Designing a nanobody against the penicillinase repressor

The target was the penicillinase repressor of Bacillota, or possibly one domain of it. Its site comprised the end of a helix, a patch of strands and the adjoining loops.

Target sequence: MNDHIALADSEWRLMQIVWEKAPCTFRQICDAACPAYGWTKHAVISYLKRMEAKGAIRAEDAKPVRLYVPLLDRGEAVREETEDVLARVYNGNVLLMMQSAARAKELTDAELDALERLLREGRRRDE

Starting nanobody sequence: QVQLQESGGGLVQPGGSLRLSCAASGTNSSRLFMGWYRQAPGKERELVASINPGDISAYAESVEGRFTISRDNVKNTLYLQMNSLKPEDTAMYYCRDFRSQSWGQGTQVTVSS

Predicted structure:
Amino acid sequence: MNDHIALADSEWRLMQIVWEKAPCTFRQICDAACPAYGWTKHAVISYLKRMEAKGAIRAEDAKPVRLYVPLLDRGEAVREETEDVLARVYNGNVLLMMQSAARAKELTDAELDALERLLREGRRRDE
Amino acid sequence: QVQLQESGGGLVQPGGSLRLSCAASGTNSSRLFMGWYRQAPGKERELVASINPGDISAYAESVEGRFTISRDNVKNTLYLQMNSLKPEDTAMYYCRDFRSQSWGQGTQVTVSS
């Protein structure tokens, strides 16, 4: 069975909060998500239940307050989603995807410098 | 698997300080995702402090400003600096690795005049 976890858009948004704030309470999640996205507490509860059912998060065995902890590794999730988008949307064309991303967002000088260093280091390791 | 060993507990007077350590072995992660829990007699175990891979630290309200969590990712060691200790801080303190869900054996902290 494929153990890939497919997250809906709302679940991706909540996973960012969980990765940043974990271990975190429902209140902490909702305080971040509800004003940012205009969601009700009921919606957030529903999304968290789906994420638990998918195995993306779990409840930490700590009382009296339920704490959420990510089970889904951020790096792995981003890589798998990127591979999926690359295949489905860009037909495997990495250059097109990178060009599209560069047009969609202004990269800071720091981000550009970091990307240049990463590409340079990658070329050295290919030897 | 991940094994956790706490140390640094003891008996201290109110207002005193202690530093707890938790040595983690068996982890392949470059950035620890860990926390300190405590359990006083007759009470539920509670999260005291945590630090996540993004260097975000969090504290229970009862200890904020007095306790500081830190880590050494090279030594795979988690620390809890406890200052201005109160009798209410008396508890068994446990190290927790959130990734493996491992617990340490605990180290006793007793604050008594």

Numbering ran sequentially along each chain, not by an antibody scheme. All structures and binding changes here were computed, not measured.

In the starting binder, F33 of CDR1 rested on target A22, P23, V69 and P70. In CDR2, S50 touched target P23, and N52 hydrogen-bonded to the target backbone at E20 and A22. In CDR3, R96, F98 and Q101 gathered around target R58 and E60, while framework residues Y37, E44 and L47 met target E60, A62, K63 and L67. Each candidate carried mutations in the binder and was compared with its parent, the best design up to that point.

Candidate 1, with F33E and I56V, was predicted to be a far weaker binder than the parent. It could not be placed reliably on the target. Since I56 had only grazed target E20, the likelier cause was putting a carboxylate where the F33 ring had covered a nonpolar patch.

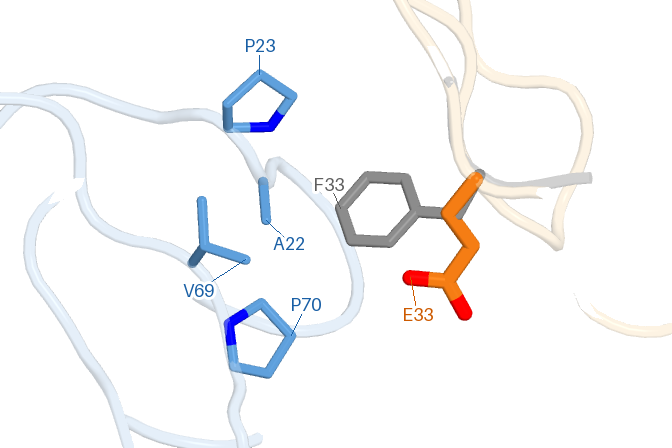
F33E overlaid on the parent's pose, with the old side chain gray, the new one orange, and target A22, P23, V69 and P70 blue. The close-ups each come from a single predicted structure, whose polar contacts are dashed; the description keeps to bonds found in a majority of the models.

In candidate 2, the predicted effect of S50D and R96Y on binding was strongly negative. No dependable arrangement of the complex emerged. Tyrosine could not keep the salt bridge from R96 to target E60, and aspartate brought charge to a position facing target P23, so either could have been responsible.

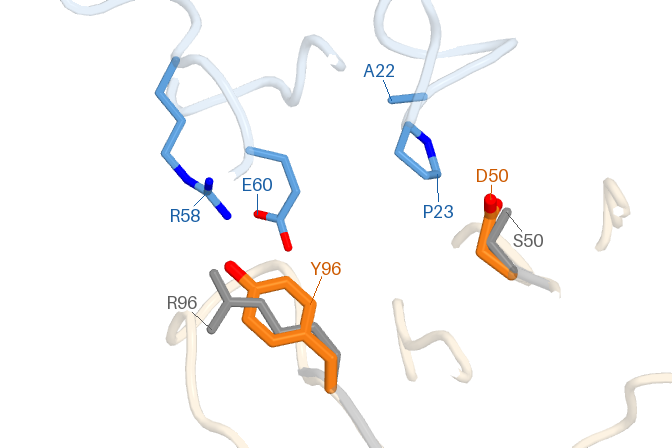
S50D and R96Y on the parent's pose, beside target A22, P23, R58 and E60.

Computed affinity following S50K and F98H, in candidate 3, turned out much lower, and the binding geometry was uncertain. F98 had lain against target P23 and E60, with a backbone hydrogen bond to target R58. A smaller, more polar histidine may have filled that space poorly, and lysine may have crowded the serine's place.

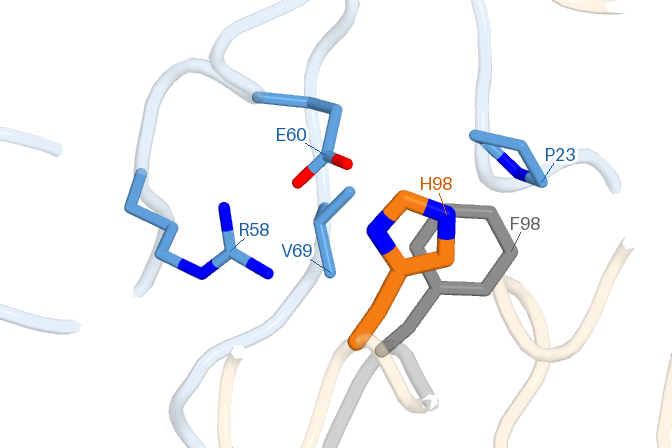
F98H on the parent's pose, among target P23, R58, E60 and V69.

In candidate 4, with R31K and Q101E, predicted recognition of the target was improved. Q101 had simply leaned on target R58, whereas the similarly sized glutamate kept that contact and added a salt bridge. Neither residue at binder position 31 touched the target consistently, so the charge pair was the probable explanation, though it was not tested alone. This candidate became the parent.

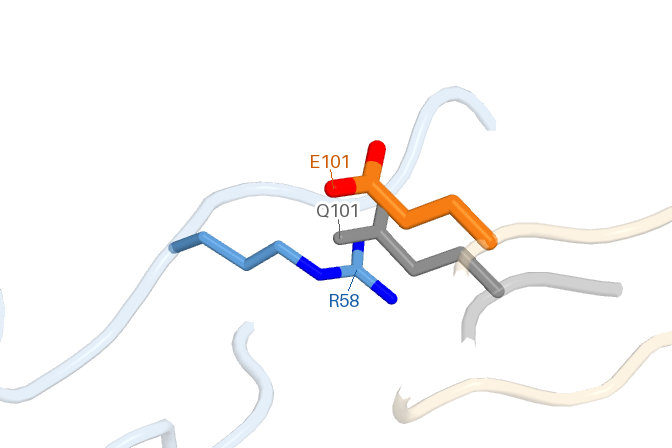
Q101E beside target R58.

Candidate 5, with F33Y and A58N, was modelled as a roughly equivalent binder. The tyrosine hydrogen-bonded to the backbone of target W19 and stayed on target A22 and P70, but left P23 and V69. Binder N58 only brushed the target, and binder R99 gained a hydrogen bond to the backbone of target P70. Gains and losses may have cancelled, and neither mutation was retained from this candidate.

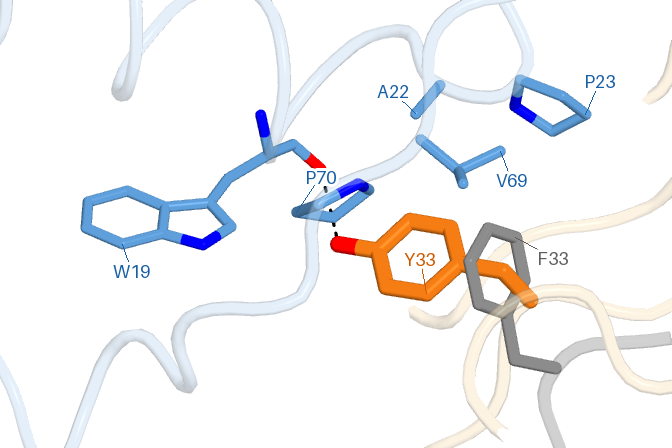
F33Y with target W19, A22, P23, V69 and P70.

In candidate 6, the computed effect of F98D and E101Y was strongly negative, leaving no trustworthy pose. The mutations removed both a ring that had touched target P23, E60 and V69 and the charge paired with target R58. Aspartate may also have been repelled by target E60.

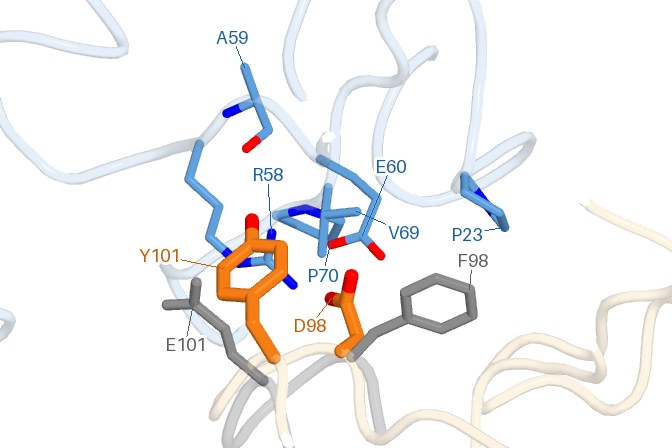
F98D and E101Y on the parent's pose, near target P23, R58, E60 and V69.

Predicted affinity following F33S and I56Y, in candidate 7, turned out far lower. The new contacts could not be established. Serine was presumably too small and polar to cover the target's alanine, valine and prolines as F33 had, although extra bulk at binder position 56 could have contributed.

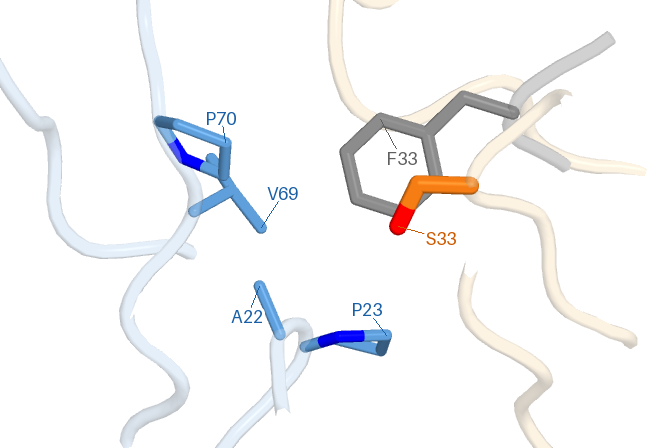
F33S facing target A22, P23, V69 and P70.

In candidate 8, with I56P and E101R, modelled recognition was much poorer than in the parent, and the binder had no well-defined placement. Reversing the charge at position 101 probably turned attraction to target R58 into repulsion. Proline, which restricts the backbone, might also have distorted CDR2.

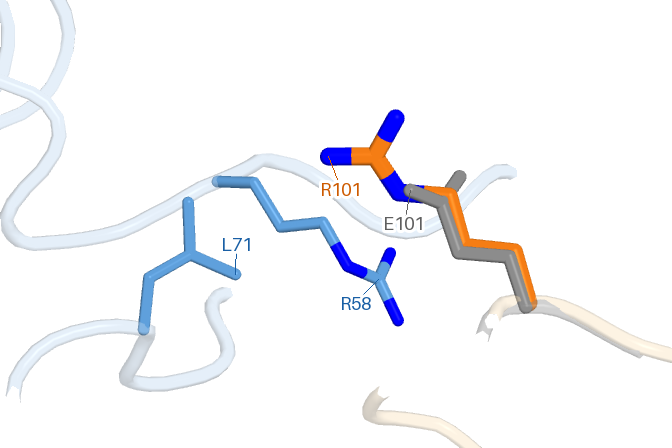
E101R on the parent's pose, near target R58 and L71.

Candidate 9, with S50I and F98G, was predicted to be a far weaker binder. Without a reliable complex, the reasons could only be inferred. Glycine removed the whole ring that had sat on target P23, E60 and V69, and branched isoleucine may have fitted badly beside the same proline.

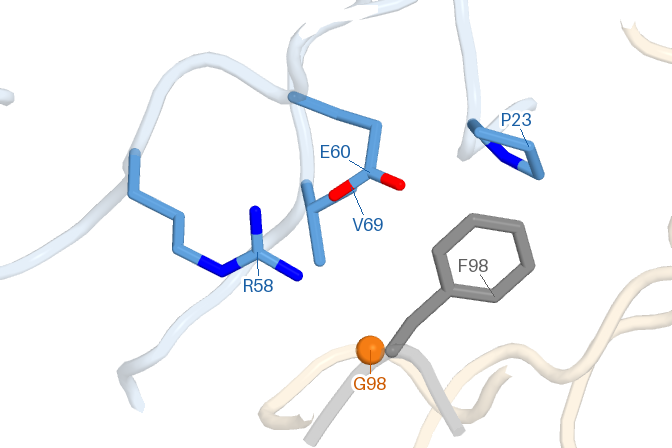
F98G on the parent's pose, with target P23, R58, E60 and V69.

In candidate 10, the predicted effect of F33Y and R99T on binding was positive. Y33 hydrogen-bonded to the backbone of target W19 and lay against target W19, A22 and P70. Where R99 had made no lasting contact, the compact threonine hydrogen-bonded to the backbone of target P70 and touched target L71. In the framework, L47 reached target A62, while E44 stopped packing against target K63. Because F33Y had brought no gain alongside A58N, threonine or its pairing with tyrosine plausibly made the difference. Both mutations passed into the new parent.

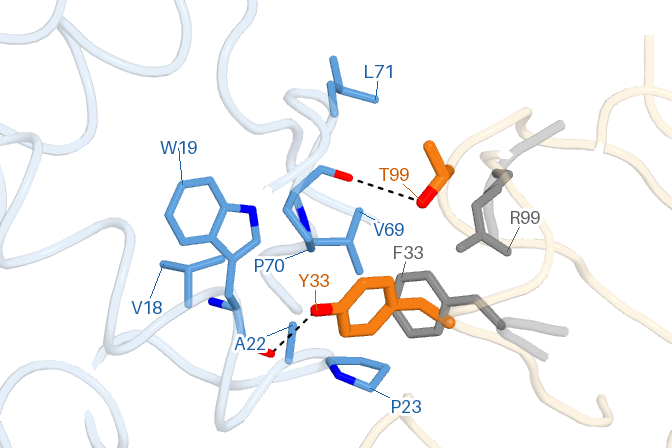
F33Y and R99T with target W19, A22, P70 and L71.

Computed affinity following Y33D and F98L, in candidate 11, turned out much lower, with no convincing binding mode. Two aromatic rings were lost together. Aspartate was probably too short to reach target W19 and ill suited to the nonpolar surface, while leucine lacked the flat face of F98.

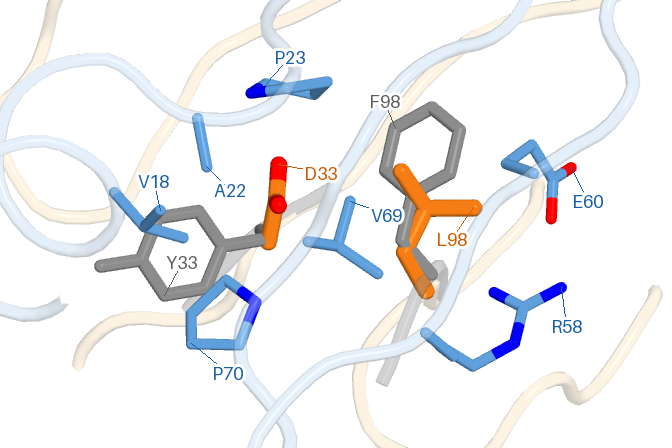
Y33D and F98L on the parent's pose, near target A22, P23, E60, V69 and P70.

In candidate 12, with Y33W and F98M, predicted recognition was far poorer than in the parent. The pose was too uncertain for contacts to explain why. Both replacements were large and hydrophobic, which suggested that shape, or the tyrosine hydroxyl, mattered beyond nonpolar bulk.

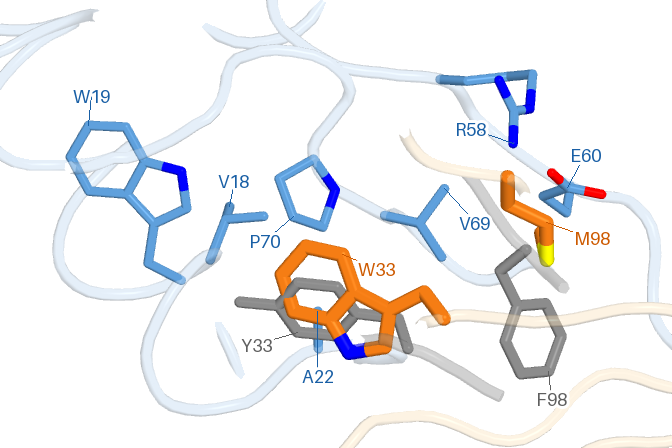
Y33W and F98M with target W19, A22, R58, E60, V69 and P70.

Candidate 13, with L32F and Y33T, was modelled as a much weaker binder whose position on the target remained unclear. Threonine offered a hydroxyl, but probably could not span target W19, A22 and P70 as tyrosine had. L32 had made no regular target contact, though enlarging it could have disturbed CDR1.

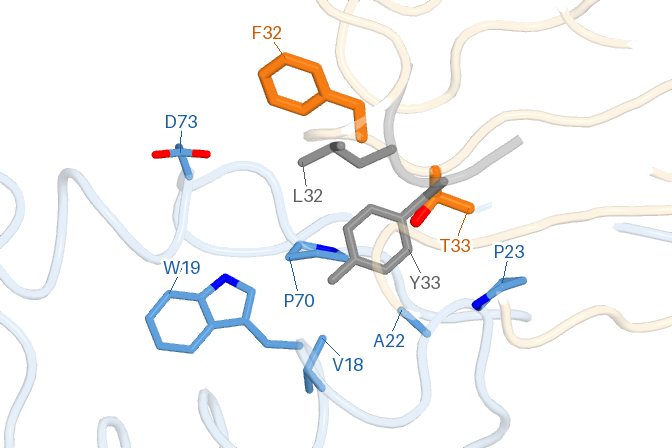
L32F and Y33T near target W19, A22, P23 and P70.

In candidate 14, the computed effect of R96Y and F98W was strongly negative. Y96 touched target E60 and hydrogen-bonded to it, replacing the salt bridge. W98 kept the backbone bond to target R58 and the contacts with target P23 and V69, but traded target E60 for L67. Binder T99 lost its hold on target P70 and L71, suggesting that the bulky rings had shifted CDR3.

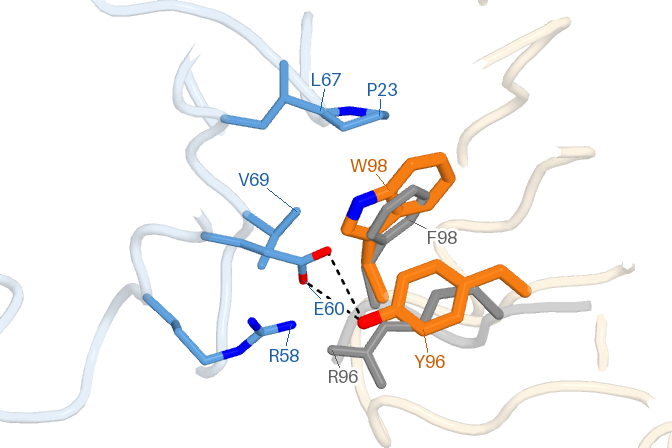
R96Y and F98W among target P23, R58, E60, L67 and V69.

Predicted affinity following L32V and R96H, in candidate 15, turned out lower. Histidine likewise exchanged the salt bridge to target E60 for a hydrogen bond and packing, and T99 again let go of target P70 and L71. Binder position 32 still had no stable contact, and added packing by Y33, E44 and F98 did not compensate. Arginine's pairing with target E60 seemed worth its closeness to the positive target R58.

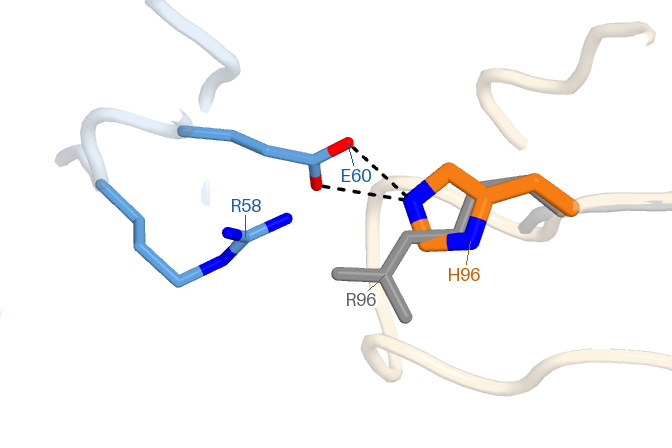
R96H beside target R58 and E60.

In candidate 16, with S50R and N52G, modelled recognition was far poorer. Arginine reached further than serine, touching target P23 and L67 and hydrogen-bonding to target Q28 and the P23 backbone. Binder Y33 and L47 also gained contacts. Glycine, however, gave up the asparagine's bonds to the target backbone at E20 and A22, and T99 lost its bond to target P70. Those well-placed hydrogen bonds may have been worth more than all the additions.

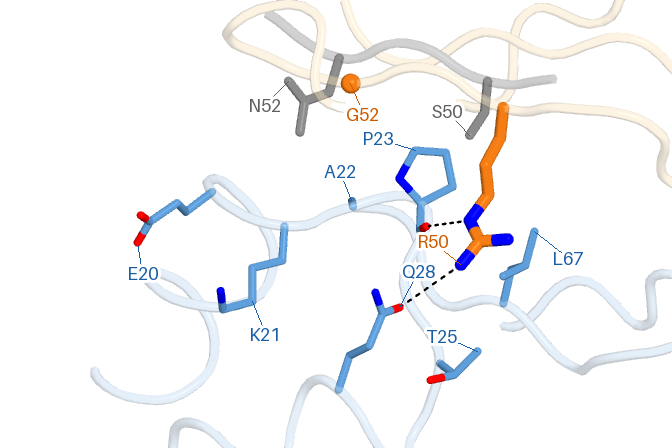
S50R and N52G with target E20, A22, P23, Q28 and L67.

Candidate 17, with Y33L and E101Q, was predicted to be a weaker binder than the parent. Leucine covered target A22, P23, V69 and P70 but had no hydroxyl for target W19, and glutamine touched target R58 without a salt bridge. Binder E44 also lost a salt bridge to target K63, and T99 its bond to target P70. Packing apparently preserved the pose without making up for these polar links.

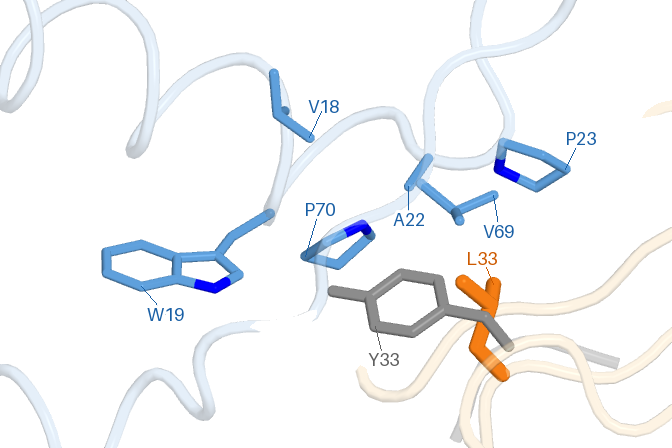
Y33L with target W19, A22, P23, V69 and P70.

The best design overall was candidate 10, carrying R31K, F33Y, R99T and Q101E. It was predicted to bind far better than the starting nanobody, with moderate confidence in the modelled interface.

Final sequence: QVQLQESGGGLVQPGGSLRLSCAASGTNSSKLYMGWYRQAPGKERELVASINPGDISAYAESVEGRFTISRDNVKNTLYLQMNSLKPEDTAMYYCRDFTSESWGQGTQVTVSS

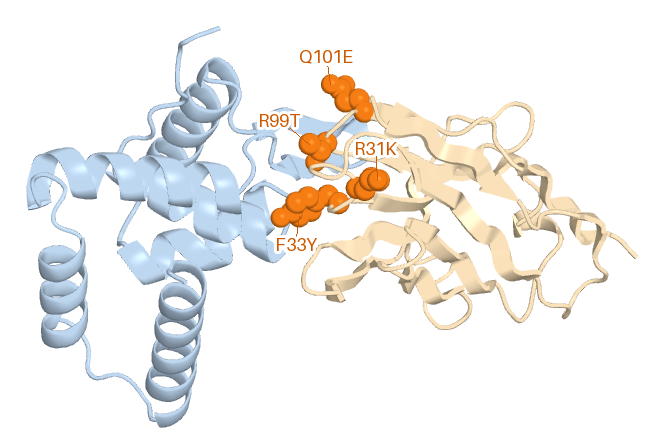
The final complex, with the target pale blue, the binder pale orange and the side chains changed from the start as orange spheres.

The predictions favored a binder with tyrosine at 33, covering target A22 and P70 while bonding to the W19 backbone, and phenylalanine at 98 against target P23, E60 and V69. Around these rings they favored complementary charges, with binder R96 facing target E60 and binder E101 facing target R58. Compact polar residues completed the interface: S50 beside target P23, and N52 and T99 bonding to the target backbone.

Since mutations always came in pairs, each single-position preference remained an inference. With that caution, the predictions argued against removing or enlarging the ring systems at 33 and 98, giving up the charges at 96 and 101, placing bulk or charge at 50, or stripping the side chain from 52.